Supplementary Note: Side-chain requirements at the nanobody interface of a phage tail assembly protein

The site considered here is a helical surface on which acidic and basic side chains lie among greasy and aromatic ones. A binder must bury nonpolar surface there while giving nearby charges suitable partners. The target is a phage tail assembly protein from Betaproteobacteria, and the binder is a nanobody. No binding was measured for this note: structures and outcomes alike were computed, and every effect described is a prediction.

Target sequence: MQEMIKLSTAIKLNDVLVNQLQLREPTVGDQLDVQVLGKSDAEREQLMFARLCDCAPNDLRQLTLRDYKKLQDAYFRLLSDDREP
Starting nanobody sequence: QVQLQESGGGLVQAGGSLRLSCAASRSIFRLYSLNWYRQPPGMQRELVATINYMGFTDYADSVKGRFTISRDRARNTVYLQMNSLKPEDTGVYYCNAATGSVPLGDGDQYWGQGTQVTVSS

Numbering is sequential along each chain. The target's acidic D41, E45 and D73 and basic R44 and K69 surround nonpolar or aromatic residues including M48, F49, L65, Y68, Y75 and F76. In the starting model, the binder's CDR2 supplied most contacts, from N52 to D58. R30 and L31 of CDR1 and P103 and L104 of CDR3 completed the interface. Each round below was compared with the running best at that point.

Round 1. What R30H produced, where the target is concerned, was tighter predicted binding, and it became the running best. In CDR1, binder R30 had formed a salt bridge with the target's D73 and packed against F76. H30 kept a hydrogen bond to D73 and the F76 contact, and added packing on Q72. The smaller aromatic ring may have suited this mixed polar and aromatic patch, although the formal salt bridge was gone.

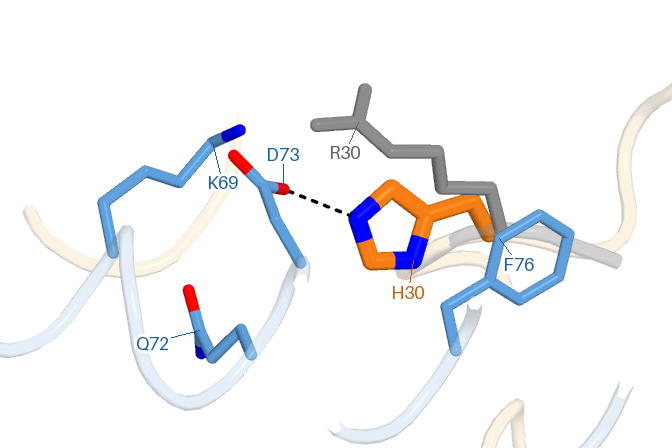
Close-up of R30H with the old side chain in gray, the new one in orange and the target's K69, Q72, D73 and F76 in blue. Dashes in these pictures mark polar contacts in a single prediction; the text follows the consensus of the predictions, so the two can differ.

Round 2. The S33D/D58N variant was dropped: it was predicted to bind the target far worse. S33, in CDR1, had no steady target contact. D58, in CDR2, sat close to the target's like-charged D41 but formed a salt bridge with R44. N58 has no charge with which to keep that bridge, a plausible contributor to the loss. The model gave no reliable placement for the variant, so the two mutations cannot be separated.

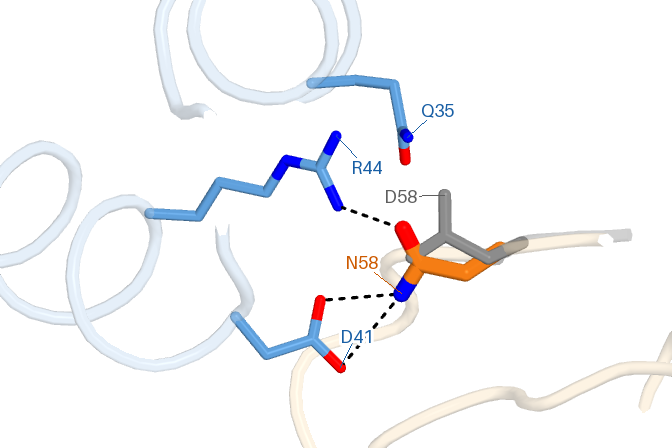
Close-up of D58N, with the target's Q35, D41 and R44.

Round 3. The model said F56V would greatly weaken the interface with the target, and the running best was kept. F56, in CDR2, had packed across the target's Q31, V34, Q35, R44 and M48. Valine is also nonpolar but much smaller and not aromatic, so it probably could not cover the same surface. No dependable new contacts could be read, because the predicted complex was itself uncertain.

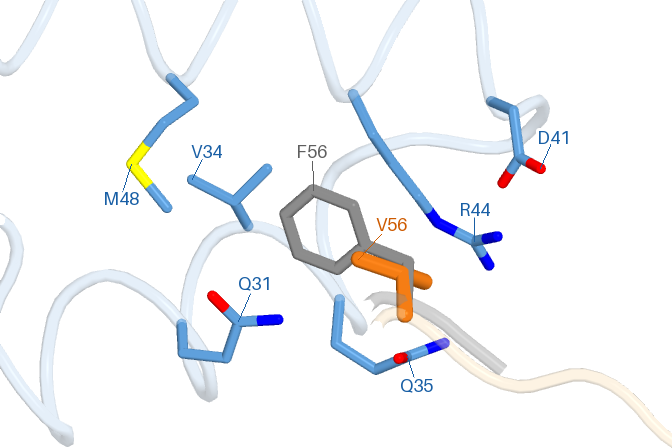
Close-up of F56V, laid onto the earlier design's pose, with the target's Q31, V34, Q35, D41, R44 and M48.

Round 4. The predicted effect of F56R on binding was strongly detrimental, and the mutation was not carried forward. It replaced the same CDR2 ring, which had packed on the target's Q31, V34, Q35, R44 and M48, with a long, positively charged chain. A likely difficulty was placing that charge in a partly nonpolar contact area that already contained the target's basic R44. The model did not resolve where R56 would settle.

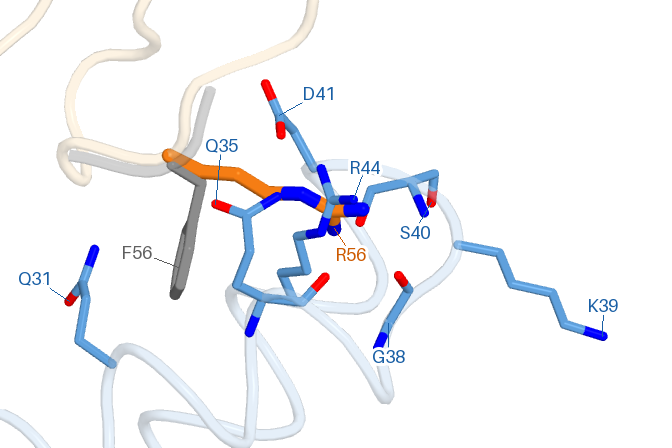
Close-up of F56R, laid onto the earlier design's pose, with the target's Q31, Q35, G38, K39, S40, D41 and R44.

Round 5. As far as binding the target goes, F29S/M54G was predicted to be severely detrimental, and the running best stood. F29, in CDR1, had made only marginal contact with the target's F76. M54, in CDR2, had packed on E45, M48, F49 and Y75, while its backbone hydrogen-bonded to Q31 and Y75. Glycine has no side chain to replace that packing, which may explain part of the loss. With no trustworthy pose, the share due to F29S stayed unknown.

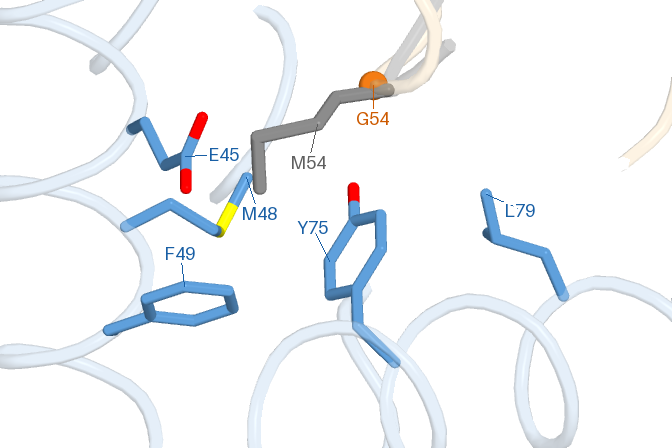
Close-up of M54G, laid onto the earlier design's pose, with the target's E45, M48, F49, Y75 and L79.

Round 6. What Y53N/D58S/L104F produced, where the target is concerned, was far weaker predicted binding; all three mutations were set aside. In CDR2, Y53 had hydrogen-bonded to the target's E45 and packed on E45 and Q72, while D58 had bridged to R44. L104, in CDR3, had only grazed Q72. The variant lost an aromatic ring and an acidic charge together, either of which could have mattered. Its binding arrangement was too uncertain to apportion the damage.

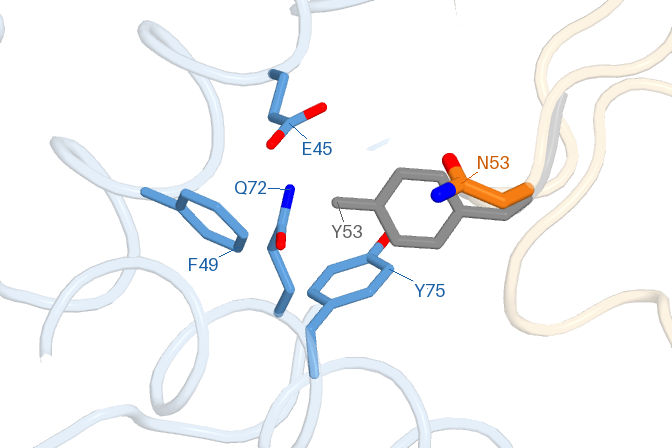
Close-up of Y53N, laid onto the earlier design's pose, with the target's E45, F49, Q72 and Y75.

Round 7. The Y53I variant was also dropped, with far worse predicted binding to the target. This CDR2 position had offered a hydrogen bond to the target's E45 and packing on E45 and Q72. Isoleucine is nonpolar but has neither an aromatic ring nor a hydrogen-bonding side chain, and the loss of one or both features may have been costly. The prediction did not converge on a believable set of replacement contacts.

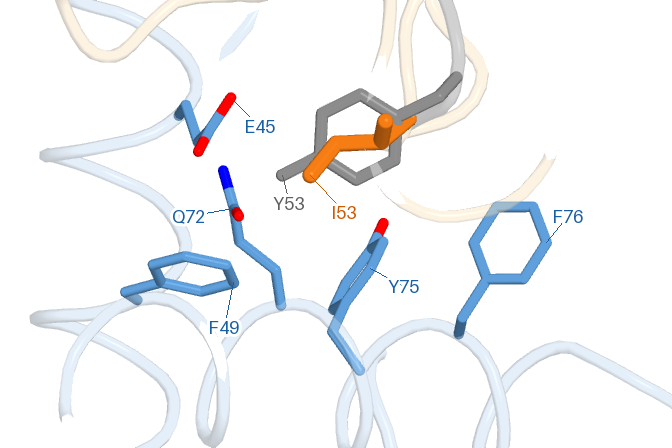
Close-up of Y53I, with the target's E45, F49, Q72, Y75 and F76.

Round 8. The model said Y53W would leave the strength of the interface with the target about the same, so the running best did not change. Tyrosine's hydrogen bond to the target's E45 disappeared. W53 still packed on E45 and Q72, and it also reached F49 and Y75. The larger aromatic surface may have compensated for the missing hydrogen bond, giving a different set of contacts without a predicted net gain.

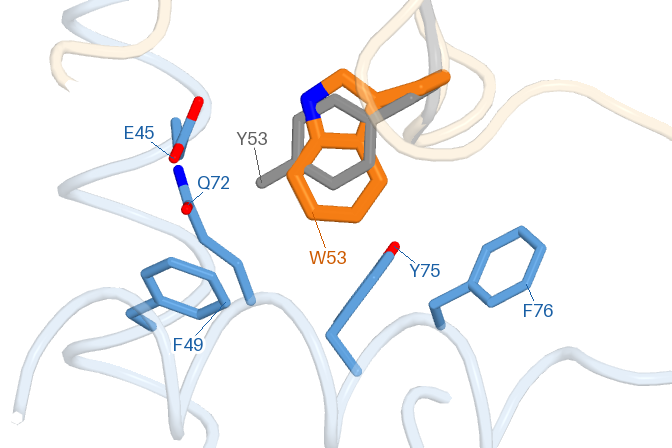
Close-up of Y53W, with the target's E45, F49, Q72, Y75 and F76.

Round 9. The predicted effect of G55L/F56L/T57S on binding was strongly detrimental, and the running best was retained. These neighbors form the middle of CDR2. The backbones of G55 and T57 had hydrogen-bonded to the target's Q31 and Q35, respectively, and F56 had packed on Q31, V34, Q35, R44 and M48. L56 remained nonpolar but lacked the aromatic ring, one possible reason for the decline. The model found no secure arrangement, and the three changes remained confounded.

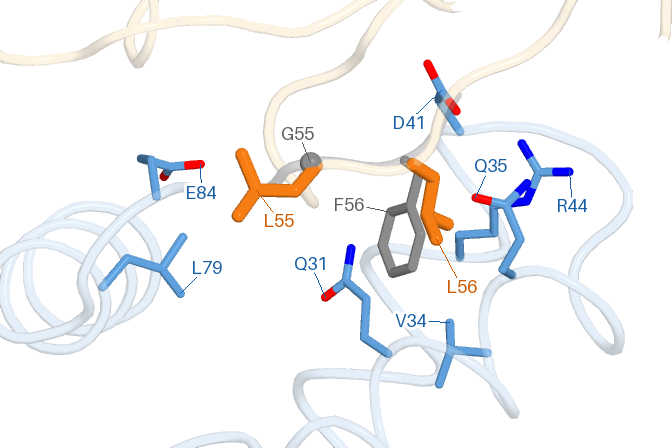
Close-up of G55L and F56L, laid onto the earlier design's pose, with the target's Q31, V34, Q35, D41, R44, L79 and E84.

Round 10. As far as binding the target goes, L31M/Y53L/M54L was predicted to be highly detrimental and was not adopted. L31, in CDR1, had packed on the target's K69 and Q72. In CDR2, Y53 had contacted E45 and Q72, and M54 had packed on E45, M48, F49 and Y75. All three replacements were nonpolar, but L53 removed the aromatic ring, a plausible weakness. The new contacts were not reliable enough to assign blame.

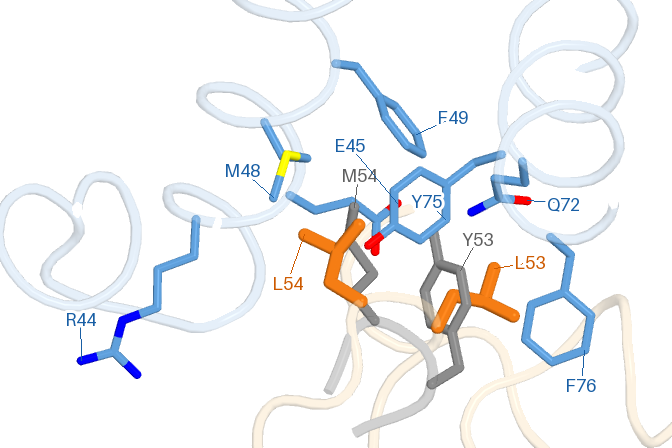
Close-up of Y53L and M54L, with the target's R44, E45, M48, F49, Q72, Y75 and F76.

Round 11. What Y53W/G100T/P103F produced, where the target is concerned, was tighter predicted binding, and the triple mutant became the running best. W53 again packed on the target's E45, F49, Q72 and Y75. In CDR3, F103 packed on L65 and Y68, where P103 had contacted only L65, while position 100 had no steady contact before or after. S101 gained a hydrogen bond to Q72. Because Y53W alone had been neutral, the improvement probably required the CDR3 changes, with F103's added aromatic surface a possible contributor.

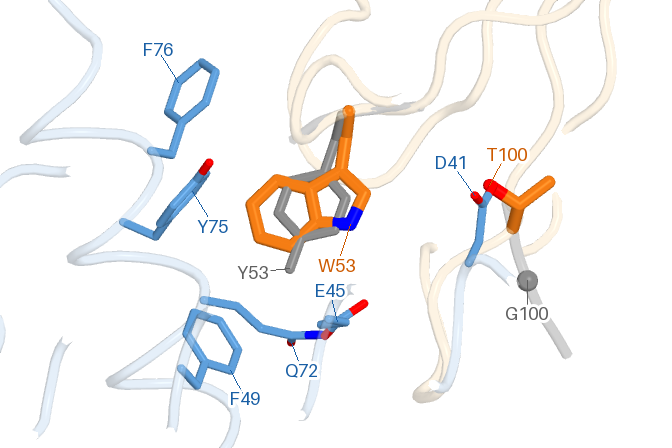
Close-up of Y53W and G100T, with the target's D41, E45, F49, Q72, Y75 and F76.

Round 12. The W53K/F56Q/T57Q variant was dropped, being predicted to bind the target far worse. In CDR2, W53 had packed on the target's E45, F49, Q72 and Y75, and F56 on Q31, V34, Q35, R44 and M48. T57 had contributed a backbone hydrogen bond to Q35. Replacing two aromatic rings with polar side chains probably sacrificed nonpolar packing. No stable picture of the altered interface emerged, so the individual effects could not be isolated.

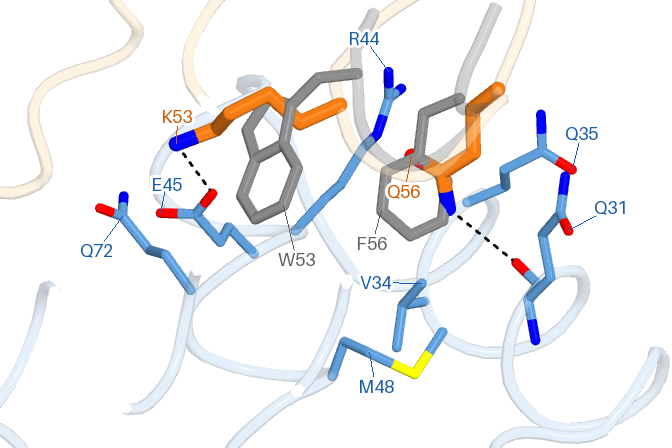
Close-up of W53K and F56Q, with the target's Q31, V34, Q35, R44, E45, M48 and Q72.

Round 13. The model said H30R/A98D would strengthen the interface with the target, and the pair joined the running best. R30 restored the salt bridge with the target's D73 and kept packing on F76, but lost H30's contact with Q72. In CDR3, neither A98 nor D98 touched the target steadily. F103 gained a backbone hydrogen bond to Q72, while several other contacts disappeared. The regained charge pairing may have helped, but the contacts do not settle which mutation was responsible.

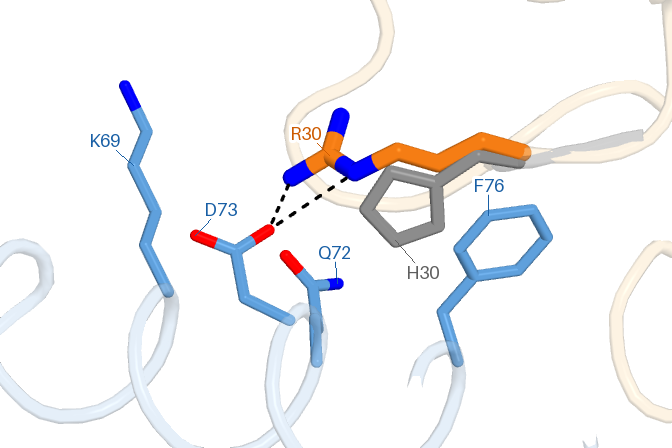
Close-up of H30R, with the target's K69, Q72, D73 and F76.

Round 14. The predicted effect of F29I/N52K/G55R on binding was detrimental, and the running best remained in place. I29 packed on the target's F76, and K52 replaced N52's hydrogen bond to D41 with a salt bridge. R55, however, lost G55's backbone hydrogen bond to Q31 and only brushed Q31 and Q35. The whole pose shifted. Arginine's bulk at a former glycine may have contributed, but the three mutations were not tested separately.

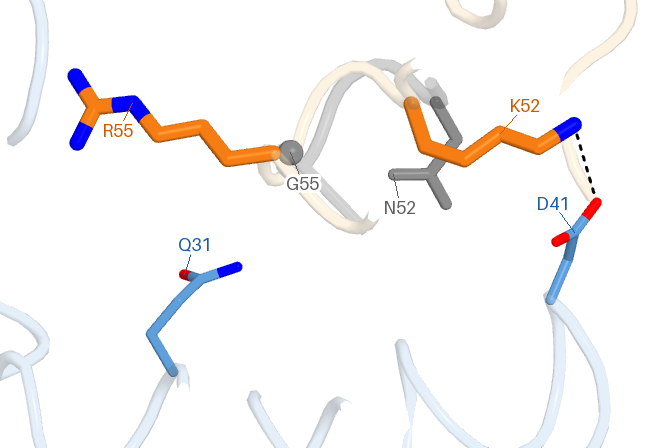
Close-up of N52K and G55R, with the target's Q31 and D41.

Round 15. As far as binding the target goes, N52M/F103Q was predicted to be strongly detrimental, and neither mutation was kept. M52 still packed on the target's D41 but lost N52's hydrogen bond. In CDR3, F103 had packed on Y68 and made a backbone hydrogen bond to Q72; Q103 had no steady contact. Loss of the aromatic side chain offers a reasonable partial explanation, though the pair leaves the two effects entangled.

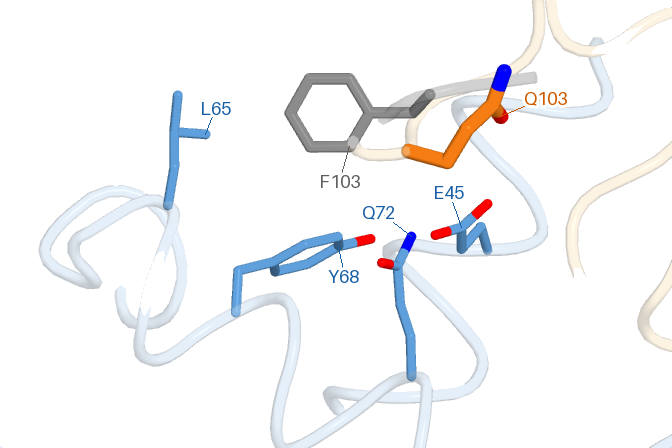
Close-up of F103Q, with the target's E45, L65, Y68 and Q72.

Round 16. What D58L produced, where the target is concerned, was far weaker predicted binding, so the running best was unchanged. D58 had paired with the target's R44 despite lying near D41. L58 made no steady contact, and F103's backbone hydrogen bond to Q72 was also lost. W53 regained contacts with E45, evidently without compensating. An uncharged leucine cannot replace the salt bridge, the likeliest reason for the decline.

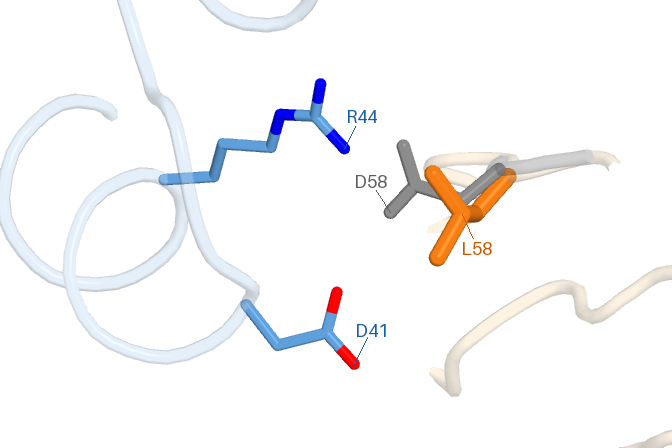
Close-up of D58L, with the target's D41 and R44.

The overall best was therefore the design adopted in round 13, predicted to bind far better than the start. It carried Y53W, A98D, G100T and P103F, with position 30 back to its original R.

Final nanobody sequence: QVQLQESGGGLVQAGGSLRLSCAASRSIFRLYSLNWYRQPPGMQRELVATINWMGFTDYADSVKGRFTISRDRARNTVYLQMNSLKPEDTGVYYCNADTTSVFLGDGDQYWGQGTQVTVSS

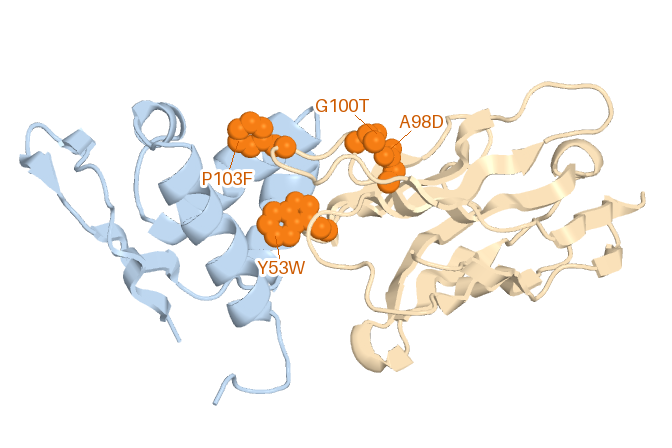
The whole final complex, with the target in pale blue, the binder in pale orange and the side chains that differ from the start as orange spheres.

What this target wants from a binder, according to the predictions, is a CDR2 that combines aromatic packing with a well-placed acid. Position 56 favored phenylalanine against the target's Q31, V34, Q35, R44 and M48: V and R each failed alone, and L and Q failed in combinations. Position 53 favored a large aromatic. Y and W were nearly equivalent in isolation, I was much worse, and N, L and K appeared only in losing combinations. Position 58 favored D, whose charge could pair with R44; L failed alone, and N and S failed alongside other mutations.

Support elsewhere was less cleanly resolved. M54 supplied broad packing, and the backbones of M54, G55 and T57 supplied hydrogen bonds, but their replacements were always tested in groups. N52 suited D41 in the best design, although its replacements were likewise confounded. At position 30, both H and R were workable near D73 and F76. At position 103, the predictions leaned toward F near Y68, with the caveat that its gain and its loss both came in combinations. The contacts do not explain any benefit from D98 or T100. Overall, the predictions favor keeping F56 and D58, keeping an aromatic at 53, and avoiding small or charged replacements at 56 or an uncharged one at 58.